The surface this binder covers is a patch of helices and loops on the RapGH repressor from Lachnospiraceae, where aromatic and methionine side chains lie among charged ones. The binder is a 71-residue miniprotein that meets it with two helices.

Target sequence: MSDLGNYIKEKRIQAGLSYKELSIMTGISDTSLQRMETGKTGMPRWENLCSIAKALGFHPFEIMQTAGYITEEDINPIHRLKYLDQLNDDDMIQLQEYINFLLFKKTENEPKKGKV

Starting binder: NSEAELMLRYRKKRYNRIGERFLRLAEDYSEMMKEGEPSEEEIEEYKEEKARIFAELIRAYEEYQEALAAQ

This is the structural model for those sequences.
């Protein structure tokens, strides 16, 4: 829980942003941002977390993973998706390519190669 | 155009709602671990619920991003 606020602070400082600058980018007050970083409040609202992540150039899942709320087990396709243990190495390569395509679609450029 | 705007608002609201459920589940589990030793059954129930919500969250995120890109 406290790790979430520390991670947000670390990422803000790495981006070279003040609380005021981040406040302008996210629409969240300076006071609320400081409280989130110091851990004086409970878990932030999801929408606020997403706004902060977008402003700082990362995904909210990264923050949740660092804070321990998303584990490797949650992310690993073998543990989250059924029947992955039946795939061979070639199948896993194709799965990785599809994952890369989904990540590519998150860019402004034209994510056009859906093979569905 | 107005249909696209309505879809974007719907997808955004859905994504945020599911994300909030995920955060609440994580918070509840953290409190359970602080109060004592959860049973094996309680841990398994948490893992099953987390898997369901996380799968929904990933899908909702993808759908919201697609709607956003269509604007």
């Amino acid at each position: 829980m406290s790790d979430l606020g520390n991670y947000i602070k670390e990422k803000r400082i790495q981006a070279g942003l003040s609380y005021k600058e981040l406040s302008i980018m996210t629409g969240i007050s300076d006071t609320s941002l400081q409280r989130m970083e110091t851990g004086k409040t409970g878990m932030p609202r999801w929408e606020n977390l997403c706004s902060i992540a977008k402003a700082l150039g990362f995904h909210p899942f990264e923050i949740m993973q660092t804070a321990g709320y998303i584990t490797e087990e949650d992310i690993n396709p073998i543990h989250r998706l059924k029947y992955l243990d039946q795939l061979n190495d070639d199948d896993m390569i194709q799965l990785q390519e599809y994952i890369n395509f989904l990540l590519f679609k998150k860019t402004e450029n034209e994510p056009k190669k859906g093979k569905v | 155009n107005s249909e696209a705007e309505l879809m974007l608002r719907y997808r955004k609201k859905r994504y945020n709602r599911i994300g909030e459920r995920f955060l609440r589940l994580a918070e509840d589990y953290s409190e359970m671990m602080k109060e004592g030793e959860p049973s094996e059954e309680e841990i398994e129930e948490y893992k099953e619920e987390k898997a369901r919500i996380f799968a929904e969250l990933i899908r909702a995120y993808e759908e919201y991003q697609e709607a956003l890109a269509a604007q």

Every structure and binding outcome here is a computer prediction, and none has been measured. Each round is compared with the reference, meaning the best design so far, and every swap is made in the binder.

Problem: Briefly, what do Leu23 to Tyr and Arg24 to Tyr together do to binding?

Solution: They are predicted to impair it. Leu23, on the first helix, nestles against the target's Met43, Trp46 and Met64, while Arg24 only grazes the target. The variant cannot be placed reliably. Tyrosine may be too bulky for Leu23's niche, though either swap could be responsible.

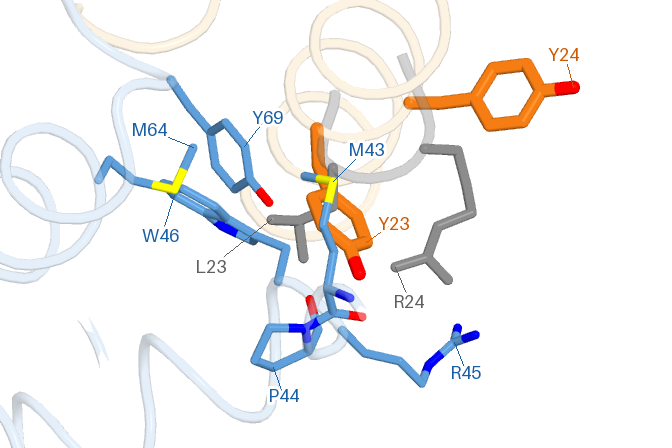
Leu23 to Tyr and Arg24 to Tyr near the target's Met43, Trp46 and Met64, with old side chains gray, new ones orange and target residues blue. Throughout, dashed lines are the polar contacts of just the one model drawn; the discussion ignores those that don't recur across predictions.

Problem: After Ala51 to Ser, does the binder hold the target more or less avidly?

Solution: Apparently neither; predicted binding looks unchanged. Neither side chain makes a lasting target contact from this spot on the second helix, and the reference stays.

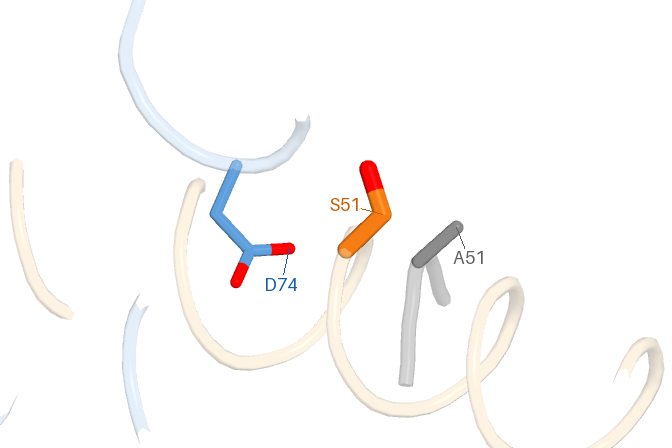
Ala51 to Ser, shown with the target's Asp74.

Problem: Do Asn16 to Tyr and Gly19 to Ile compromise recognition of the target?

Solution: Yes, predicted recognition suffers badly. In the reference's first helix, Asn16 rests on the target's Glu47 and Gly19 brushes its Trp46. The variant finds no convincing position. Glycine has no side chain, so isoleucine may crowd the tryptophan, but the larger residue at 16 could also interfere.

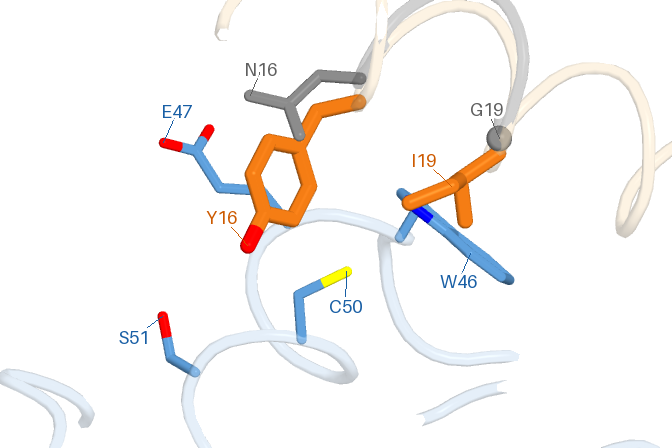
Asn16 to Tyr and Gly19 to Ile, laid onto the earlier pose beside the target's Trp46 and Glu47.

Problem: Should Leu23 to Lys be kept?

Solution: No; it is predicted to undermine binding. Leucine's fit against the target's Met43, Trp46 and Met64 gives way to an uncertain binding mode. The likely reason is the cost of burying a charge among greasy side chains.

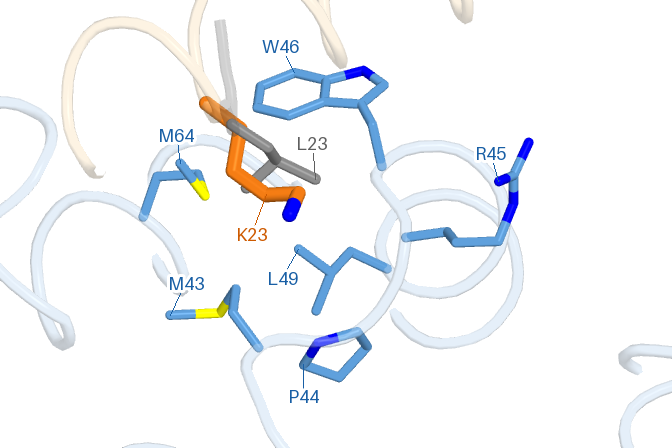
Leu23 to Lys among the target's Met43, Trp46 and Met64.

Problem: Does Glu20 to Asp sacrifice binding strength?

Solution: No, predicted strength improves, and this becomes the reference. Both acids hydrogen-bond from the first helix to the backbone of the target's Trp46, so the contacts alone do not explain the gain. Aspartate is one carbon shorter and may give up less flexibility to make that bond.

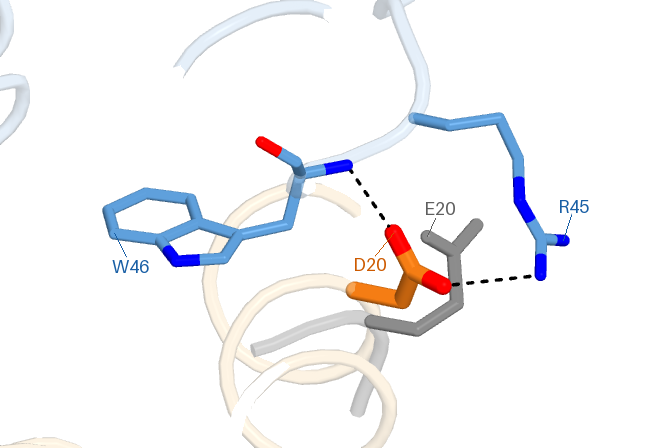
Glu20 to Asp beside the target's Arg45 and Trp46.

Problem: Is this a worse binder than the reference after Ala26 to Ile and Tyr61 to Leu?

Solution: No, it is predicted to bind better, and both swaps are carried forward. Ile26, on the first helix, offers the target's Tyr69 more nonpolar surface than alanine does. On the second helix, Tyr61's packing and hydrogen bond with the target's His59 give way to Leu61 leaning on the target's Phe61. Better hydrophobic packing is a plausible cause, though the credit cannot be divided.

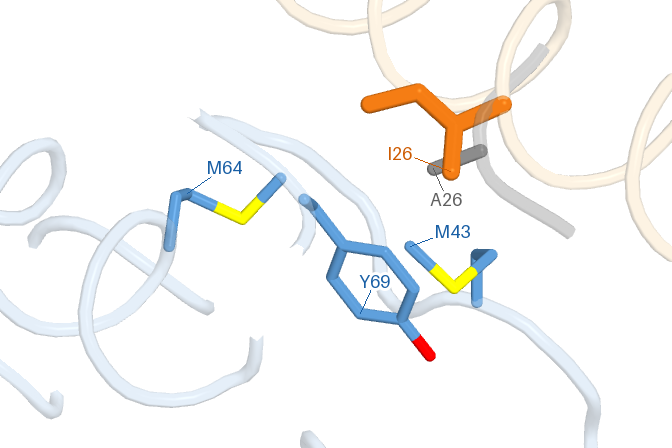
Ala26 to Ile near the target's Met43, Met64 and Tyr69.

Problem: What does Ala51 to Ser do to binding in this new reference?

Solution: It has no clear predicted effect. Alanine skims the target's Arg80, whereas serine hydrogen-bonds to its Asp74, and the binder's Ile26 also reaches the target's Met43. The new bond may merely replace one to water. Ala51 stays.

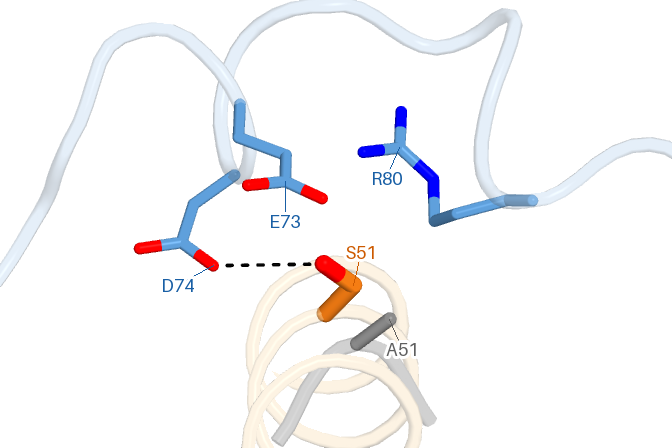
Ala51 to Ser with the target's Glu73, Asp74 and Arg80.

Problem: After Phe22 to Leu and Ala51 to Asp, is binding more or less avid?

Solution: Less avid, the prediction suggests. Phe22, on the first helix, lies against the target's Met64 and Ile70, while leucine here only just reaches its Trp46. Asp51 puts a negative charge near the target's Asp74, and the binder's Leu61 loses the target's Phe61. Repulsion, looser packing or both could be the cause, and the pair is dropped.

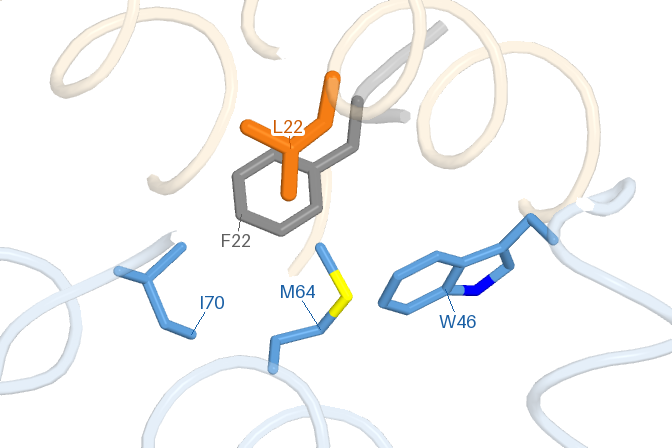
Phe22 to Leu near the target's Trp46, Met64 and Ile70.

Problem: Do Phe22 to Met and Ile58 to Val compromise recognition?

Solution: No, predicted recognition is essentially unaffected. Met22 keeps the target's Ile70 and trades its Met64 for Trp46. Val58, on the second helix, touches the target's Phe61 as isoleucine does. Both sites seem to tolerate another nonpolar residue, and the reference stands.

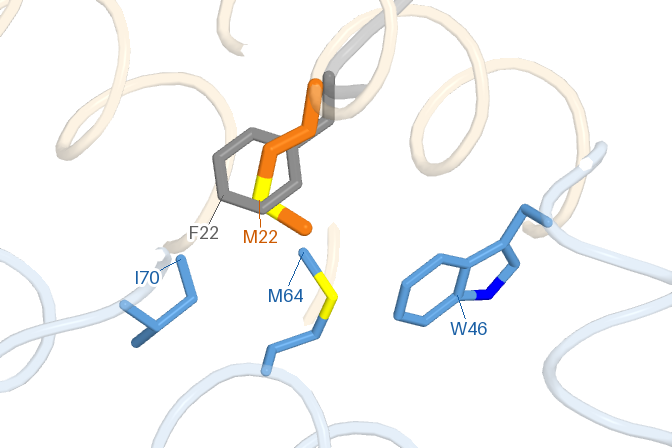
Phe22 to Met near the target's Trp46, Met64 and Ile70.

Problem: Should Glu40 to Pro and Glu48 to Ser be adopted?

Solution: They are optional; predicted binding seems unaffected, and neither is kept. Both glutamates lie on the second helix, clear of the target. Pro40 stays clear too, and Ser48 only grazes the target's His79 and Lys82. A new salt bridge from the binder's Lys47 to the target's Glu73 brings no evident gain.

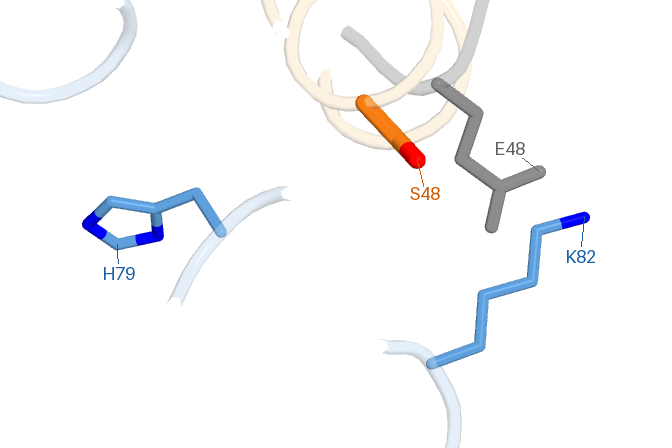
Glu48 to Ser with the target's His79 and Lys82.

Problem: Do Gly19 to Glu and Glu48 to Gln sacrifice binding strength?

Solution: Yes, a great deal of predicted strength is lost, and no dependable complex emerges. Glu48 has no steady target contact and has already tolerated serine, so suspicion falls on position 19. As with isoleucine, a side chain there may leave too little room for the target's Trp46.

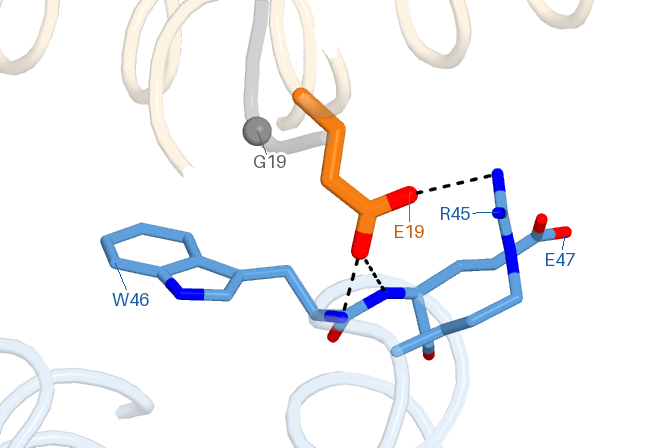
Gly19 to Glu beside the target's Arg45, Trp46 and Glu47.

Problem: Does the design bind worse than the reference after Asp20 to Ser and Phe22 to Tyr?

Solution: Yes, it is predicted to bind far worse. Ser20 keeps the backbone bond to the target's Trp46 but lacks the salt bridge to its Arg45 that Asp20 makes in the reference. Tyr22 keeps the target's Ile70, loses Met64, and hydrogen-bonds to Asp74 and the Tyr69 backbone. Those bonds, and added contacts from the binder's Ile26 and Lys47, apparently cannot offset the lost charge pair, a hydroxyl in a greasy spot, or both.

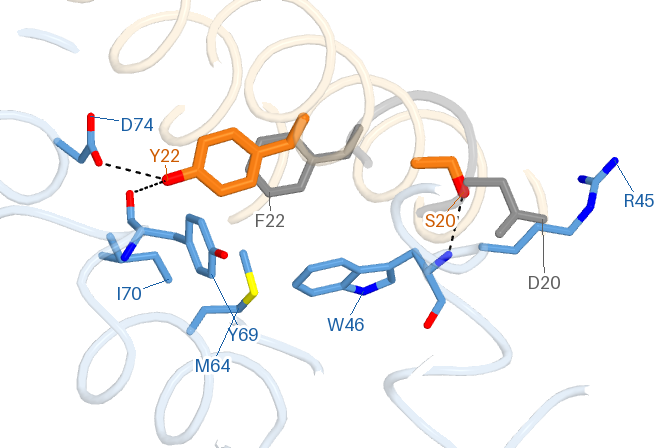
Phe22 to Tyr and Asp20 to Ser with the target's Arg45, Trp46, Tyr69, Ile70 and Asp74.

Problem: In short, how do Lys50 to Glu and Ala51 to Ser affect binding?

Solution: They impair it in the prediction. From the second helix, Lys50 forms a salt bridge with the target's Asp74 and a hydrogen bond to its Tyr69 backbone. Glutamate loses both and sets acid against acid. Ser51 makes no lasting contact, while the binder's Ile58 picks up the target's Arg80. Since the serine is neutral alone, the charge reversal is the likelier cause.

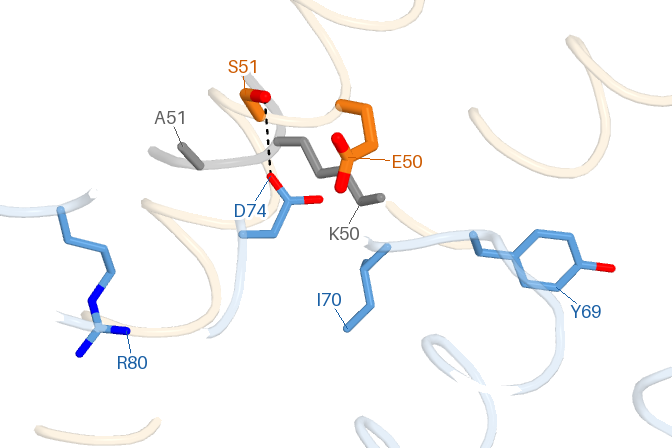
Lys50 to Glu and Ala51 to Ser near the target's Tyr69, Asp74 and Arg80.

Problem: After Leu23 to Ile and Leu57 to Phe, does the binder grip more or less avidly?

Solution: Much less avidly, by prediction. Ile23 keeps the target's Met43 and Trp46 but misses Met64. Phe57, on the second helix, meets the target's Trp46 and Phe61 just as leucine does. So small a contact change hardly explains the drop, though isoleucine's branching near the backbone or phenylalanine's bulk may spoil the fit.

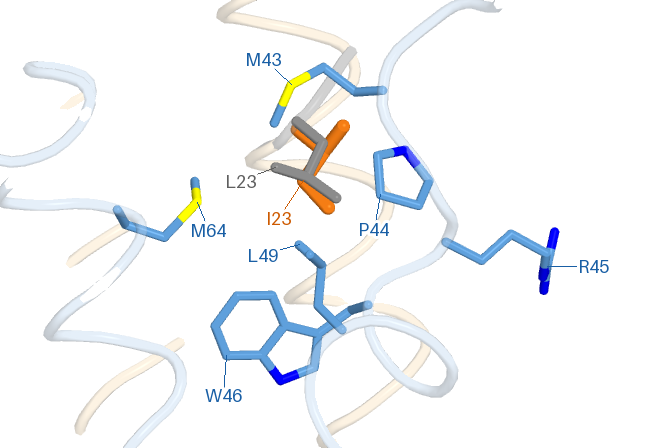
Leu23 to Ile among the target's Met43, Trp46 and Met64.

Problem: Does Lys50 to Glu on its own compromise recognition?

Solution: Yes, modelled recognition is compromised. The bonds to the target's Asp74 and Tyr69 backbone again give way to neighbouring negative charges. This swap is enough to do harm without the serine, which suggests that the site prefers a positive partner.

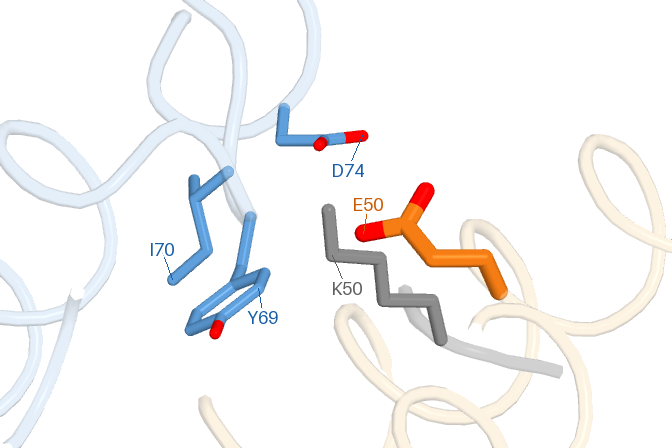
Lys50 to Glu with the target's Tyr69, Ile70 and Asp74.

Problem: Should Phe22 to Leu and Leu23 to Met be taken up?

Solution: Yes; they are predicted to boost binding, and the pair enters the reference. Leu22 keeps the target's Ile70 but releases Met64. Met23 holds the target's Met43, Trp46 and Met64 and adds Pro44. Nearby, the binder's Ile26 gains the target's Met43, its Glu27 shifts its packing from Met43 to Gly42, and its Lys50 gains Ile70. Flexible methionine may fill the niche more fully, but neither swap is tested alone.

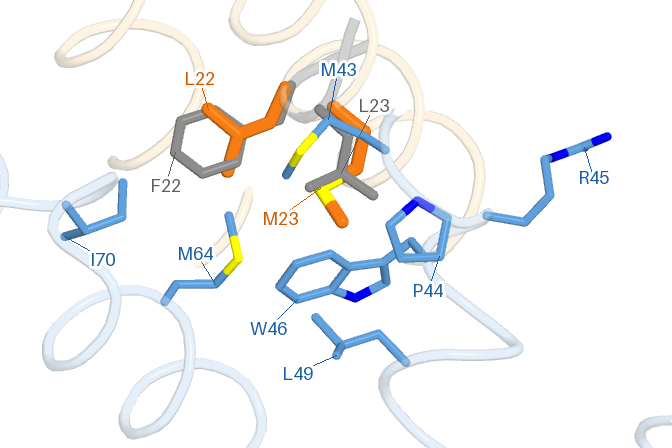
Leu23 to Met and Phe22 to Leu with the target's Met43, Pro44, Trp46, Met64 and Ile70.

Problem: Do Lys50 to Ala and Leu57 to Tyr sacrifice binding strength?

Solution: Yes, predicted strength falls sharply, and the binder's placement becomes unreliable. Alanine cannot supply Lys50's bonds to the target's Asp74 and Tyr69, or its reach to Ile70. Tyrosine brings a polar-tipped ring to where Leu57 meets the target's Trp46 and Phe61. Either change could be damaging.

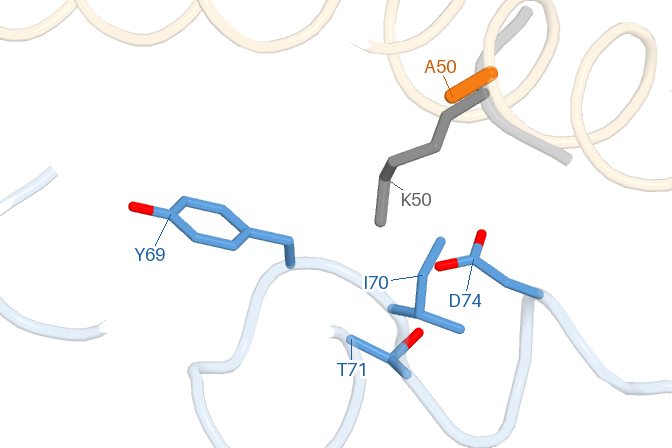
Lys50 to Ala, laid onto the earlier pose near the target's Tyr69, Ile70 and Asp74.

The best design overall carries Glu20 to Asp, Phe22 to Leu, Leu23 to Met, Ala26 to Ile and Tyr61 to Leu. It is predicted to bind far better than the start, with a confidently modelled interface.

Final binder: NSEAELMLRYRKKRYNRIGDRLMRLIEDYSEMMKEGEPSEEEIEEYKEEKARIFAELIRALEEYQEALAAQ

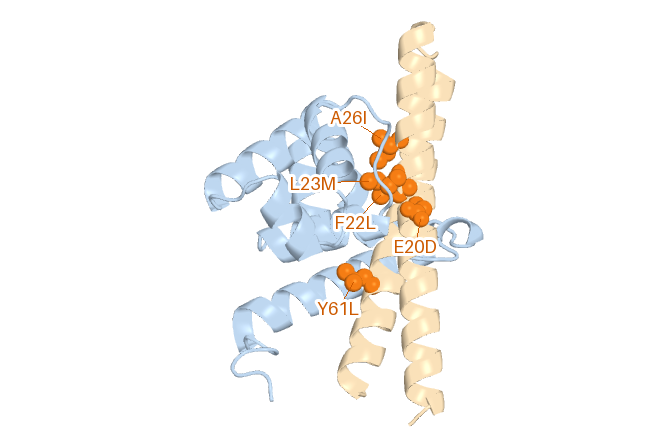
The whole final complex, with the target pale blue, the binder pale orange and the side chains that differ from the start as orange spheres.

For this target, the predictions favor a hydrophobic centre with matched charges at its edges. On the binder's first helix, Met23 fills the niche between the target's Met43, Trp46 and Met64, flanked by nonpolar Leu22 and Ile26. On the second, Phe54, Leu57, Ile58 and Leu61 gather around the target's Phe61. The binder's Tyr15 also packs against and hydrogen-bonds to the target's Trp46, though it is never varied. A short acid at binder position 20 suits the target's Arg45 and Trp46 backbone, and lysine at 50 suits its Asp74.

In the binder, the predictions argue against a charge at 23 or an acid at 50. Less certainly, since these come from paired swaps, they disfavor replacing Gly19, an aromatic ring at 57, tyrosine at 22, tyrosine or isoleucine at 23, and an acid at 51. Positions 40 and 48 appear to offer little to gain or lose.